# Fitting a Nanobody Loop to a Strand and a Helical Face

The STAS domain-containing protein from *Magnetospirillum* presents a mixed surface. A β-strand offers backbone groups that want hydrogen-bonding partners, while the helices beside it expose a largely greasy patch dotted with small polar side chains. A binder has to satisfy the strand's polar backbone and cover the oily patch at once, with neighbouring residues of one loop. Everything said here about structure and binding comes from computation, not from laboratory measurement.

Target sequence: MDGGIVICLTGRVDYAAVGSFTSIIETAQELSPKRLLVDMTQVSGIDSVGFGLMIMLREALPTAQIVLSGAEGVAKRLLGLFDASSLFEIRE

Starting nanobody sequence: QVQLVESGGGVVQAGGSLRLSCAASGSISGISTLAWYRQAPGNVRRLVAAIDVRDDSTNYEDSVRGRFTISRDNAENTVSLQMNSLKPEDTAIYYCNVSFGSPNYRYVIQSWGQGTQVTVSS

Predicted complex (target, then binder):
């Protein structure tokens, strides 16, 4: 894409992901991107704890454009339920 | 912020050579892997070659093994791809890629360059 950073998520984004996701947030903060794409094409599920981790990412990078891309099925529906578009740009 | 700038692409006859370069700048500490990918029209972007910055171990797609060589210059934060014995099927947009952190994590951070066109004519 255009030189921004991409976070590639694989598998479930839930309580079990807290350690790995927190590490990703710390690294993203060090990189201080203006634009960040979160590639969710390999995400198999997300729950309320997992969405909480996404909110932490949003808060950790308050000036960055954050795009959620590629969510399908249950993950896409749950992003809608959580009103993710109020915090993130959503792309297919 | 990290920025990747590719150069060295162009048009070359089959059997010829090109050298691609990618300069990384900005927040580049923590890079674990430097790589080249390519994407031909109508195809997915695929790995061509990668180099691990800790031990300089390399990995190549089978179709380029023996013809392409990835290398890096730590002092200038540059990764290069020497492409020899080029074939028409090597025609693609070539992208520089860096990965941060351990490649074994389920969650990986990557940064991509803008791409440089390589066209190999018969």
């Amino acid at each position: 894409m255009d030189g921004g950073i991409v976070i590639c998520l694989t598998g479930r984004v839930d309580y079990a992901a807290v350690g790995s996701f927190t590490s990703i947030i710390e690294t993203a903060q060090e990189l201080s991107p203006k634009r960040l794409l979160v590639d969710m094409t390999q995400v198999s599920g997300i729950d309320s704890v997992g969405f909480g981790l996404m909110i932490m990412l949003r808060e950790a990078l308050p000036t960055a454009q954050i795009v959620l891309s590629g969510a399908e099925g249950v993950a896409k529906r749950l992003l809608g339920l959580f009103d993710a578009s109020s915090l993130f740009e959503i792309r297919e | 912020q990290v920025q990747l700038v590719e150069s060295g692409g162009g048009v070359v006859q089959a059997g010829g050579s090109l050298r691609l370069s990618c300069a990384a700048s900005g927040s580049i500490s923590g890079i674990s892997t430097l790589a080249w990918y390519r994407q031909a029209p109508g195809n997915v972007r695929r790995l061509v070659a990668a180099i691990d910055v800790r031990d300089d171990s390399t990995n190549y797609e089978d179709s380029v093994r023996g013809r392409f060589t990835i290398s890096r210059d730590n002092a200038e934060n540059t990764v290069s791809l020497q492409m020899n014995s080029l074939k028409p099927e090597d025609t693609a947009i070539y992208y520089c890629n860096v990965s941060f952190g351990s490649p074994n994590y389920r969650y990986v951070i990557q940064s991509w360059g803008q791409g440089t066109q390589v066209t190999v004519s018969s």

Both chains are numbered sequentially from their first residue, so the nanobody positions do not follow an antibody numbering scheme.

In the starting model, the nanobody's third hypervariable loop, CDR3, does most of the work. The backbones of its Val108 and Gln110 pair with the target's strand residues Cys8 and Val6. Between and beside them, the side chains of Tyr107 and Ile109 reach the greasy patch, which includes the target's Leu9, Ala17, Phe21, Ile24 and Ala28. Arg106 hydrogen bonds to the backbone of the target's Thr10, and Phe100 packs against the target's Leu31. Outside CDR3, Gln1 and Ser27 also meet Leu31. Each variant below carries one replacement and is compared with the running best, which at first is this starting design.

## Y107K

Replacing Tyr107 in CDR3 with lysine gives a variant that ranks far worse, so the starting design remains the running best. The tyrosine packs on the target's Leu9, Ala17, Ser20, Phe21 and Ile24, and its side chain hydrogen bonds to the backbone of Arg12. With Lys107, the model finds no dependable placement for the nanobody. Probably a charged, non-aromatic chain is a poor substitute in this mostly greasy pocket.

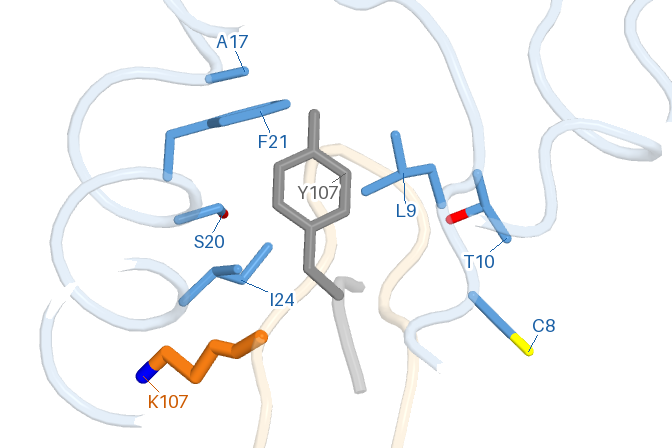
Close-up of Y107K, with the old side chain gray, the new one orange and target residues blue, including Leu9, Phe21 and Ile24. In every panel, a dashed line is a polar contact in that particular model; the text counts only contacts that most of the models share.

## R106K

At the neighbouring CDR3 position, Arg106 becomes lysine. This variant is predicted to improve binding and becomes the running best. The arginine side chain hydrogen bonds to the backbone of the target's Thr10. Lys106 instead pairs with Thr10 backbone to backbone and also packs on it. The positive charge is kept, so the gain may come from the smaller lysine head group allowing this closer fit.

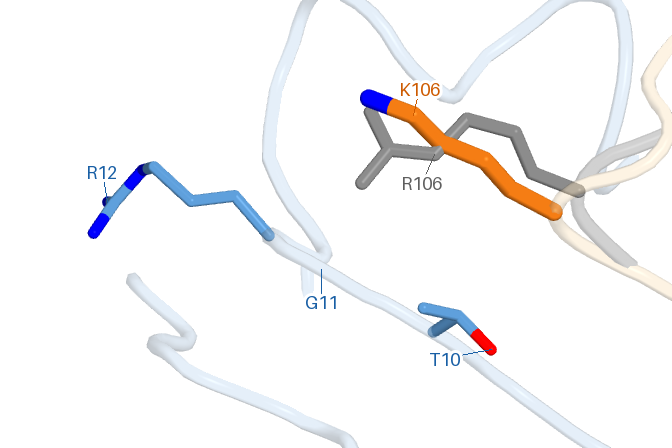
Close-up of R106K beside the target's Thr10, Gly11 and Arg12.

## F100N

Phe100, in CDR3, is exchanged for asparagine, and predicted binding is strongly diminished; the running best keeps its phenylalanine. That ring packs on the target's helix residues Thr27 and Leu31. The asparagine variant has no reliably modelled pose, so its contacts cannot be compared. A small polar side chain is likely to be a weak partner for Leu31.

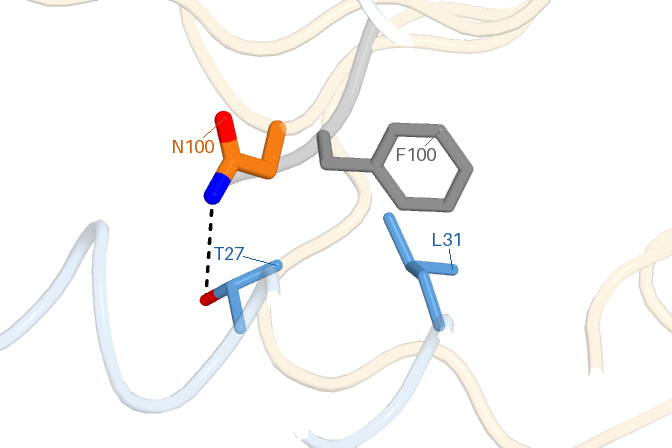
Close-up of F100N beside the target's Thr27 and Leu31.

## Q110R

The next variant puts arginine in place of Gln110 in CDR3. It ranks far worse and is not carried forward. In the running best, residue 110 pairs through its backbone with the target's strand residue Val6, and the glutamine side chain has no listed contact of its own. With Arg110 the predicted complex loses any trustworthy arrangement. The bulk and charge of arginine may be hard to accommodate beside the strand.

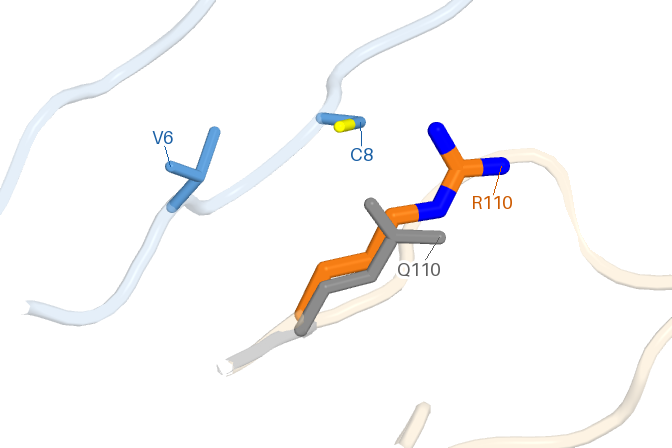
Close-up of Q110R beside the target's Val6 and Cys8.

## I109W

Ile109 of CDR3 is replaced by tryptophan, which is predicted to impair binding severely, and the running best stands. The isoleucine sits over the junction of strand and helix, packing on the target's Ile5, Ile7, Ile24 and Thr27. No convincing pose emerges for Trp109. Its greasiness suits such neighbours, so the likelier difficulty is its size.

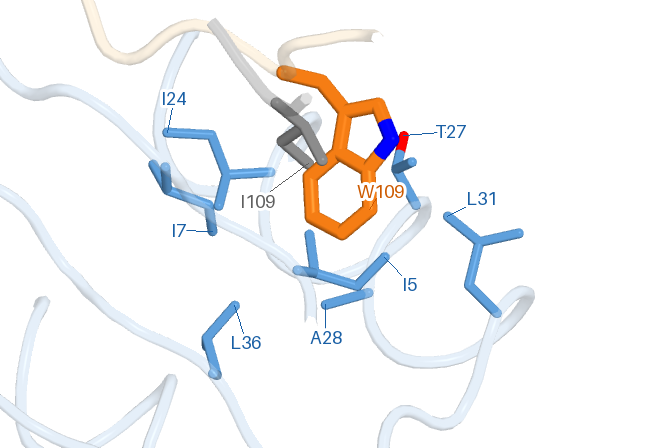
Close-up of I109W among target residues including Ile5, Ile7, Ile24 and Thr27.

## V108A

Trimming Val108 to alanine leaves the predicted ranking about the same, and the running best is retained. Residue 108 pairs with the target's Cys8 backbone to backbone, and that pairing survives. Elsewhere, Ser27 and Ser111 gain hydrogen bonds to the backbones of the target's Leu31 and Gly4, while Phe100 loses its packing on Thr27. The valine side chain has no listed target contact, which plausibly explains why shortening it matters little.

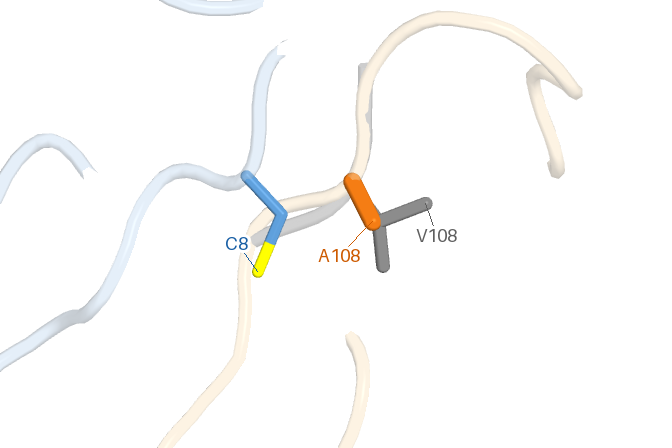
Close-up of V108A beside the target's Cys8.

## F100W

Here Phe100 gives way to tryptophan, and the variant ranks better, making it the new running best. Both side chains pack on the target's Thr27 and Leu31, so the list of contacts does not itself account for the gain. One possible reason is that tryptophan, still aromatic but larger, covers more of the same greasy surface.

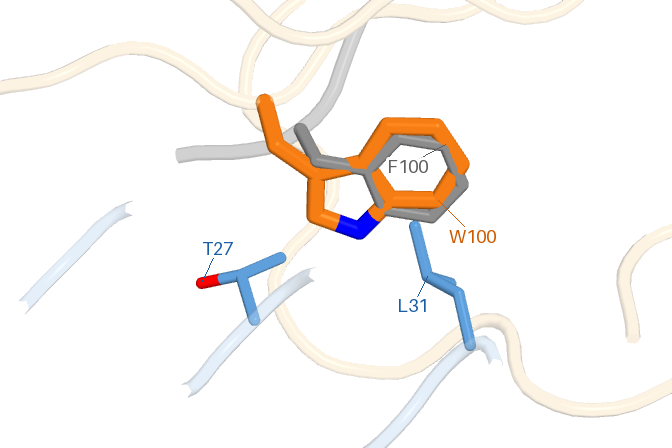
Close-up of F100W beside the target's Thr27 and Leu31.

## Q110H

Residue 110 changes again, this time from glutamine to histidine. The model expects this to boost binding, and the variant is carried forward. The backbone pairing with the target's Val6 is unchanged, while His110 adds packing on Cys8. Farther along the loop, Ser102 now packs on the target's Ser20 and Ile24, and the backbone of Asn104 hydrogen bonds to Ser20. The compact aromatic ring of histidine may suit the space beside Cys8 better than a long side chain.

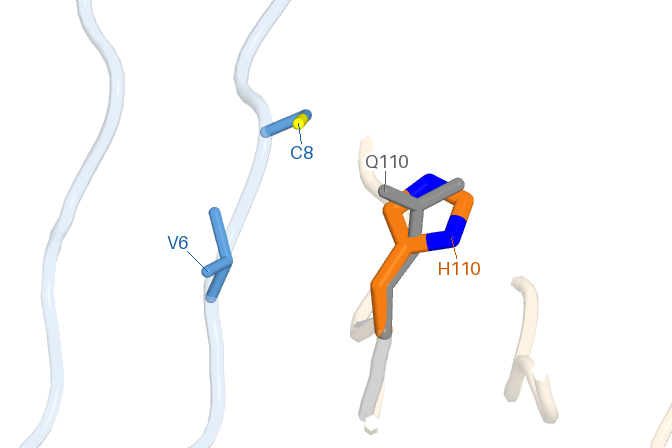
Close-up of Q110H beside the target's Val6 and Cys8.

## N104D

Asn104, in CDR3, becomes aspartate, and the variant ranks worse; the running best keeps asparagine. Asn104 packs on the target's Ser20 and hydrogen bonds to it through its own backbone. Asp104 still hydrogen bonds with Ser20, but the backbone bond and the packing are gone, and Lys106 no longer packs on the target's Thr10. The two side chains are nearly equal in size, so the added negative charge is the likeliest cause.

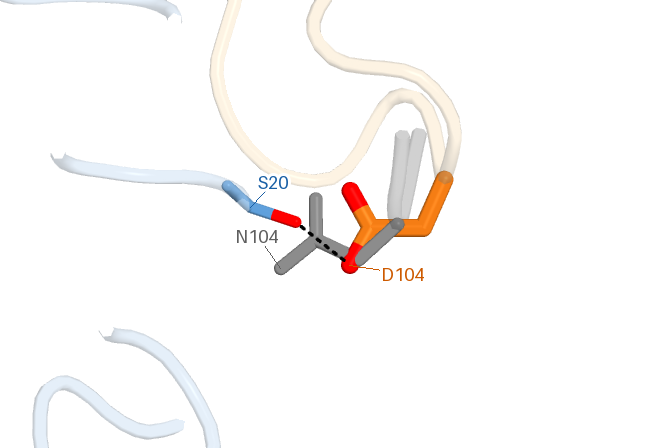
Close-up of N104D beside the target's Ser20.

## S102L

With leucine in place of Ser102 in CDR3, predicted binding falls sharply, and the running best is unchanged. The serine packs on the target's Ser20 and Ile24; the leucine packs on Ser23 instead. Gln1 gains packing on the target's Lys34, but Asn104 loses its bond to Ser20, Lys106 its backbone pairing with Thr10, and Ile109 its packing on Ala28. Leucine is probably too bulky for the place serine occupies.

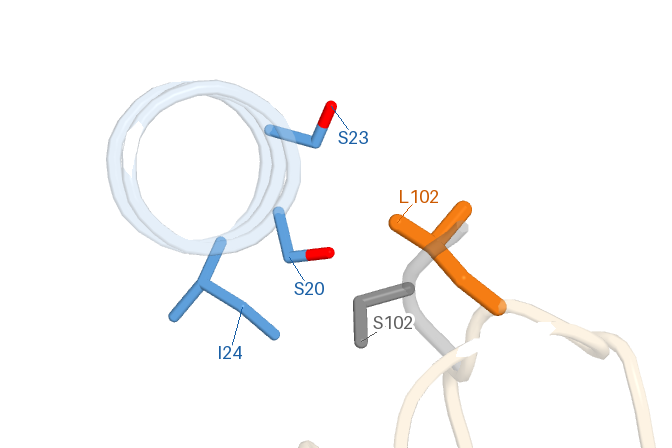
Close-up of S102L beside the target's Ser20, Ser23 and Ile24.

## Y107H

Tyr107 is tested with a second substitute, histidine. This variant ranks far worse, and the tyrosine stays in the running best. Tyr107 now packs on the target's Leu9, Val13, Ala17, Ser20, Phe21 and Ile24, and bonds to the backbone of Arg12. His107 reaches only Leu9, Thr10 and Ile24, with its hydrogen bond shifted to the backbone of Thr10. The contacts of Ser102 and Asn104 also vanish. Histidine is aromatic but smaller and more polar, and so seems unable to fill the pocket.

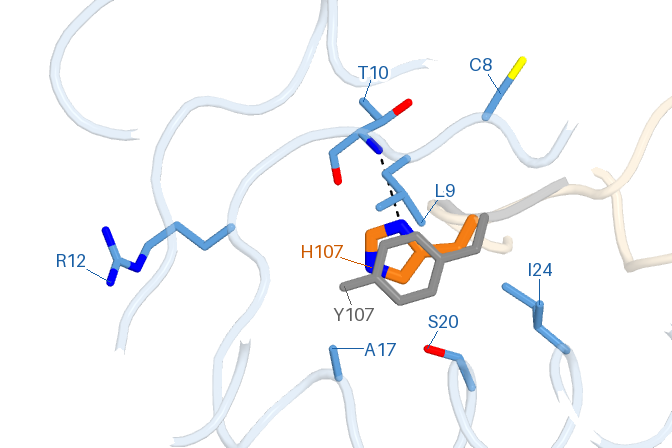
Close-up of Y107H among target residues including Leu9, Thr10, Arg12 and Ile24.

## S111R

Ser111, near the end of CDR3, is replaced by arginine, with no appreciable change in predicted ranking; serine is kept. The serine only grazes the target's Ile5. The longer Arg111 packs on Gly3 and Ile5 and hydrogen bonds to the backbone of Gly4. Against that, Gln1 loses its backbone pairing with the target's Leu31, and Ser27 its packing there. The gains and losses may roughly cancel.

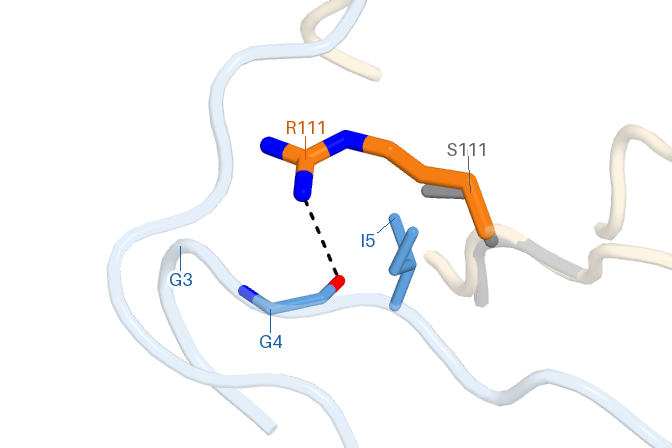
Close-up of S111R beside the target's Gly3, Gly4 and Ile5.

## P103I

Exchanging Pro103 of CDR3 for isoleucine is predicted to impair binding, and the running best stays in place. The proline packs on the target's Ser20, whereas Ile103 settles into no lasting contact. Ser102 loses its packing on the target's Ile24, and Asn104 its hydrogen bond to Ser20. Isoleucine is also nonpolar, so greasiness alone does not appear to be what this position needs.

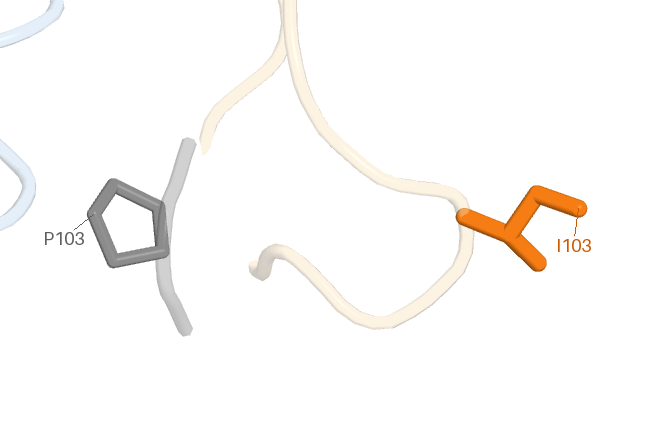
Close-up of P103I, with the old binder laid onto the new pose and no target residue near enough to be drawn.

## S102E

Ser102 is next changed to glutamate. The variant ranks worse, leaving the running best as it was. Glu102 keeps neither of the serine's contacts, with the target's Ser20 and Ile24. The disturbance spreads: Asn104 loses its bond to Ser20, Tyr107 its packing on Phe21, and His110 its packing on Cys8. A larger, negatively charged side chain is presumably unwelcome next to Ile24.

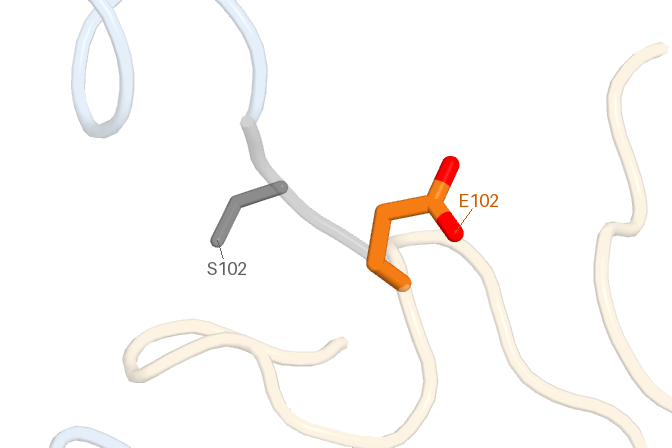
Close-up of S102E, with the old binder laid onto the new pose and no target residue near enough to be drawn.

## P103N

Asparagine at position 103 is predicted to diminish binding, and Pro103 is retained. The proline's packing on the target's Ser20 disappears without a stable replacement. Ser102 also loses its contacts with Ser20 and Ile24, and Asn104 its bond to Ser20. Asparagine's polarity does not make up for the lost packing, even though the target residue here is itself polar.

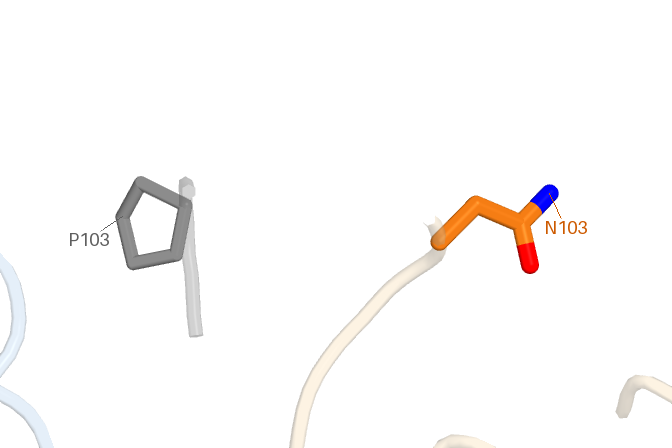
Close-up of P103N, with the old binder laid onto the new pose and no target residue near enough to be drawn.

## I109M

Ile109 is replaced by methionine, and the variant ranks far worse, so isoleucine remains. Met109 still packs on the target's Ile24, Thr27 and Ala28, exchanging Ile5 for Ile7. Trp100, Lys106 and Tyr107 each gain a contact, with the target's Ile5, Arg12 and Thr10 respectively. Ser102 and Asn104, however, lose theirs with the helix. Methionine is nonpolar and similar in size to isoleucine, so neither property explains the large drop; the lost helix contacts may contribute.

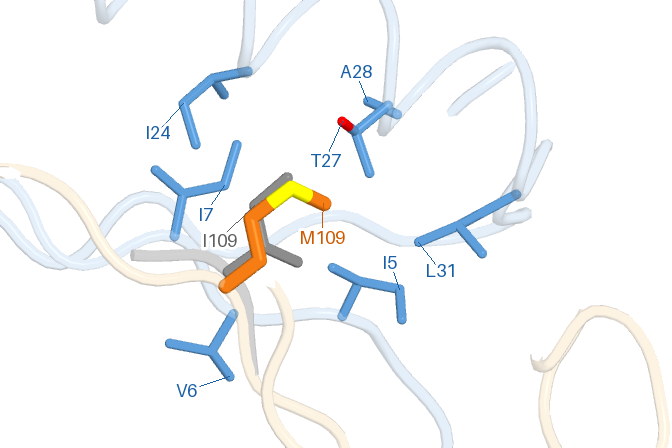
Close-up of I109M among target residues including Ile5, Ile7, Ile24 and Ala28.

## I109F

Phenylalanine at the same position also brings a large predicted loss of binding, and the running best holds. Phe109 touches more of the target than Ile109 does, adding Ile7 and Leu31 to Ile5, Ile24, Thr27 and Ala28. Tyr107 gains packing on Ile7 and Ser23. Yet the contacts of Ser102 and Asn104 with the helix are lost again. The larger ring may win local packing at the expense of the rest of the loop.

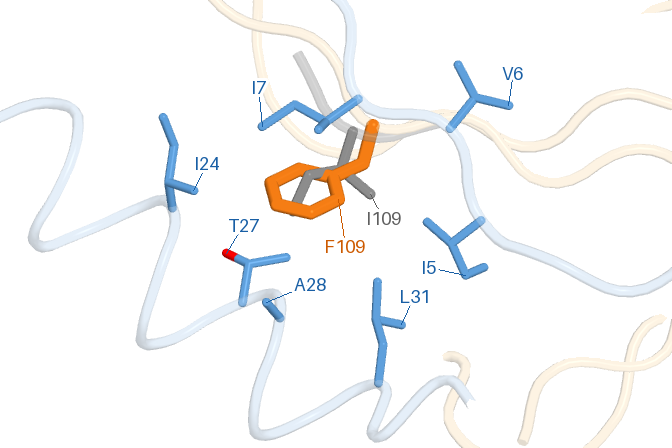
Close-up of I109F among target residues including Ile5, Ile7, Ile24 and Leu31.

## S102G

Finally, Ser102 is reduced to glycine. This variant ranks far worse and is not adopted. Gly102 has no lasting contact with the target, Asn104 loses its bond to Ser20, and His110 its packing on Cys8; Trp112 gains packing on the target's Met1. Glycine has no side chain with which to replace serine's packing, though the contacts do not show why the drop is so large.

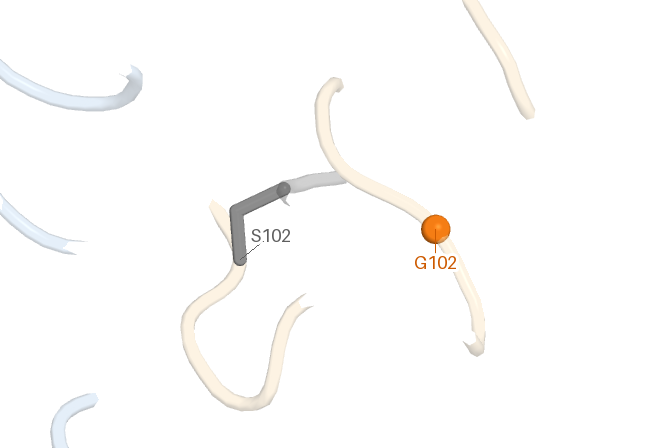
Close-up of S102G, with the old binder laid onto the new pose and no target residue near enough to be drawn.

## The resulting design

The overall best design carries three replacements, R106K, F100W and Q110H, and ranks far better than the start in the predictions.

Final nanobody sequence: QVQLVESGGGVVQAGGSLRLSCAASGSISGISTLAWYRQAPGNVRRLVAAIDVRDDSTNYEDSVRGRFTISRDNAENTVSLQMNSLKPEDTAIYYCNVSWGSPNYKYVIHSWGQGTQVTVSS

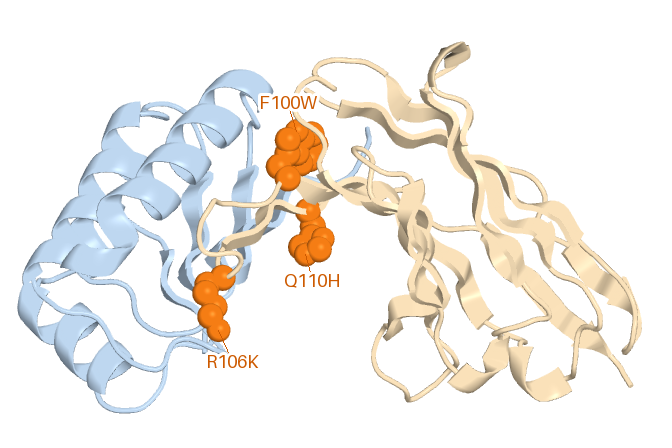
The whole final complex, with the target pale blue, the binder pale orange and the side chains that differ from the start shown as orange spheres.

## What this target wants from a binder

The predictions favor a loop that lies along the target's strand and pairs with its backbone while sending alternate side chains into the greasy patch. In the final design, residues 106, 108 and 110 pair with the target's Thr10, Cys8 and Val6, and Tyr107 and Ile109 fill the space between strand and helix.

Position 107 calls for a large aromatic side chain that can also hydrogen bond: lysine and histidine both fare far worse than tyrosine. Position 109 favors isoleucine specifically. Tryptophan, phenylalanine and methionine all rank far worse, and the phenylalanine variant shows that more contacts at one residue need not mean a better predicted complex. Position 100, facing the target's Thr27 and Leu31, favors a broad aromatic group, with tryptophan ahead of phenylalanine and asparagine far behind.

Along the strand, position 110 favors histidine over glutamine and tolerates arginine poorly. Lysine ranks above arginine at 106, though that rests on a single comparison. Positions 108 and 111 appear forgiving, at least toward alanine and arginine respectively.

The stretch from 102 to 104, against the target's Ser20 and Ile24, favors what it already has. Serine at 102 outranks leucine, glutamate and glycine, which suggests a small side chain, but not an absent one. Proline at 103 outranks isoleucine and asparagine, and asparagine at 104 outranks aspartate. What to avoid, then, is charge or excess bulk at 102, negative charge at 104, and any exchange at 107 or 109 that gives up the present fit.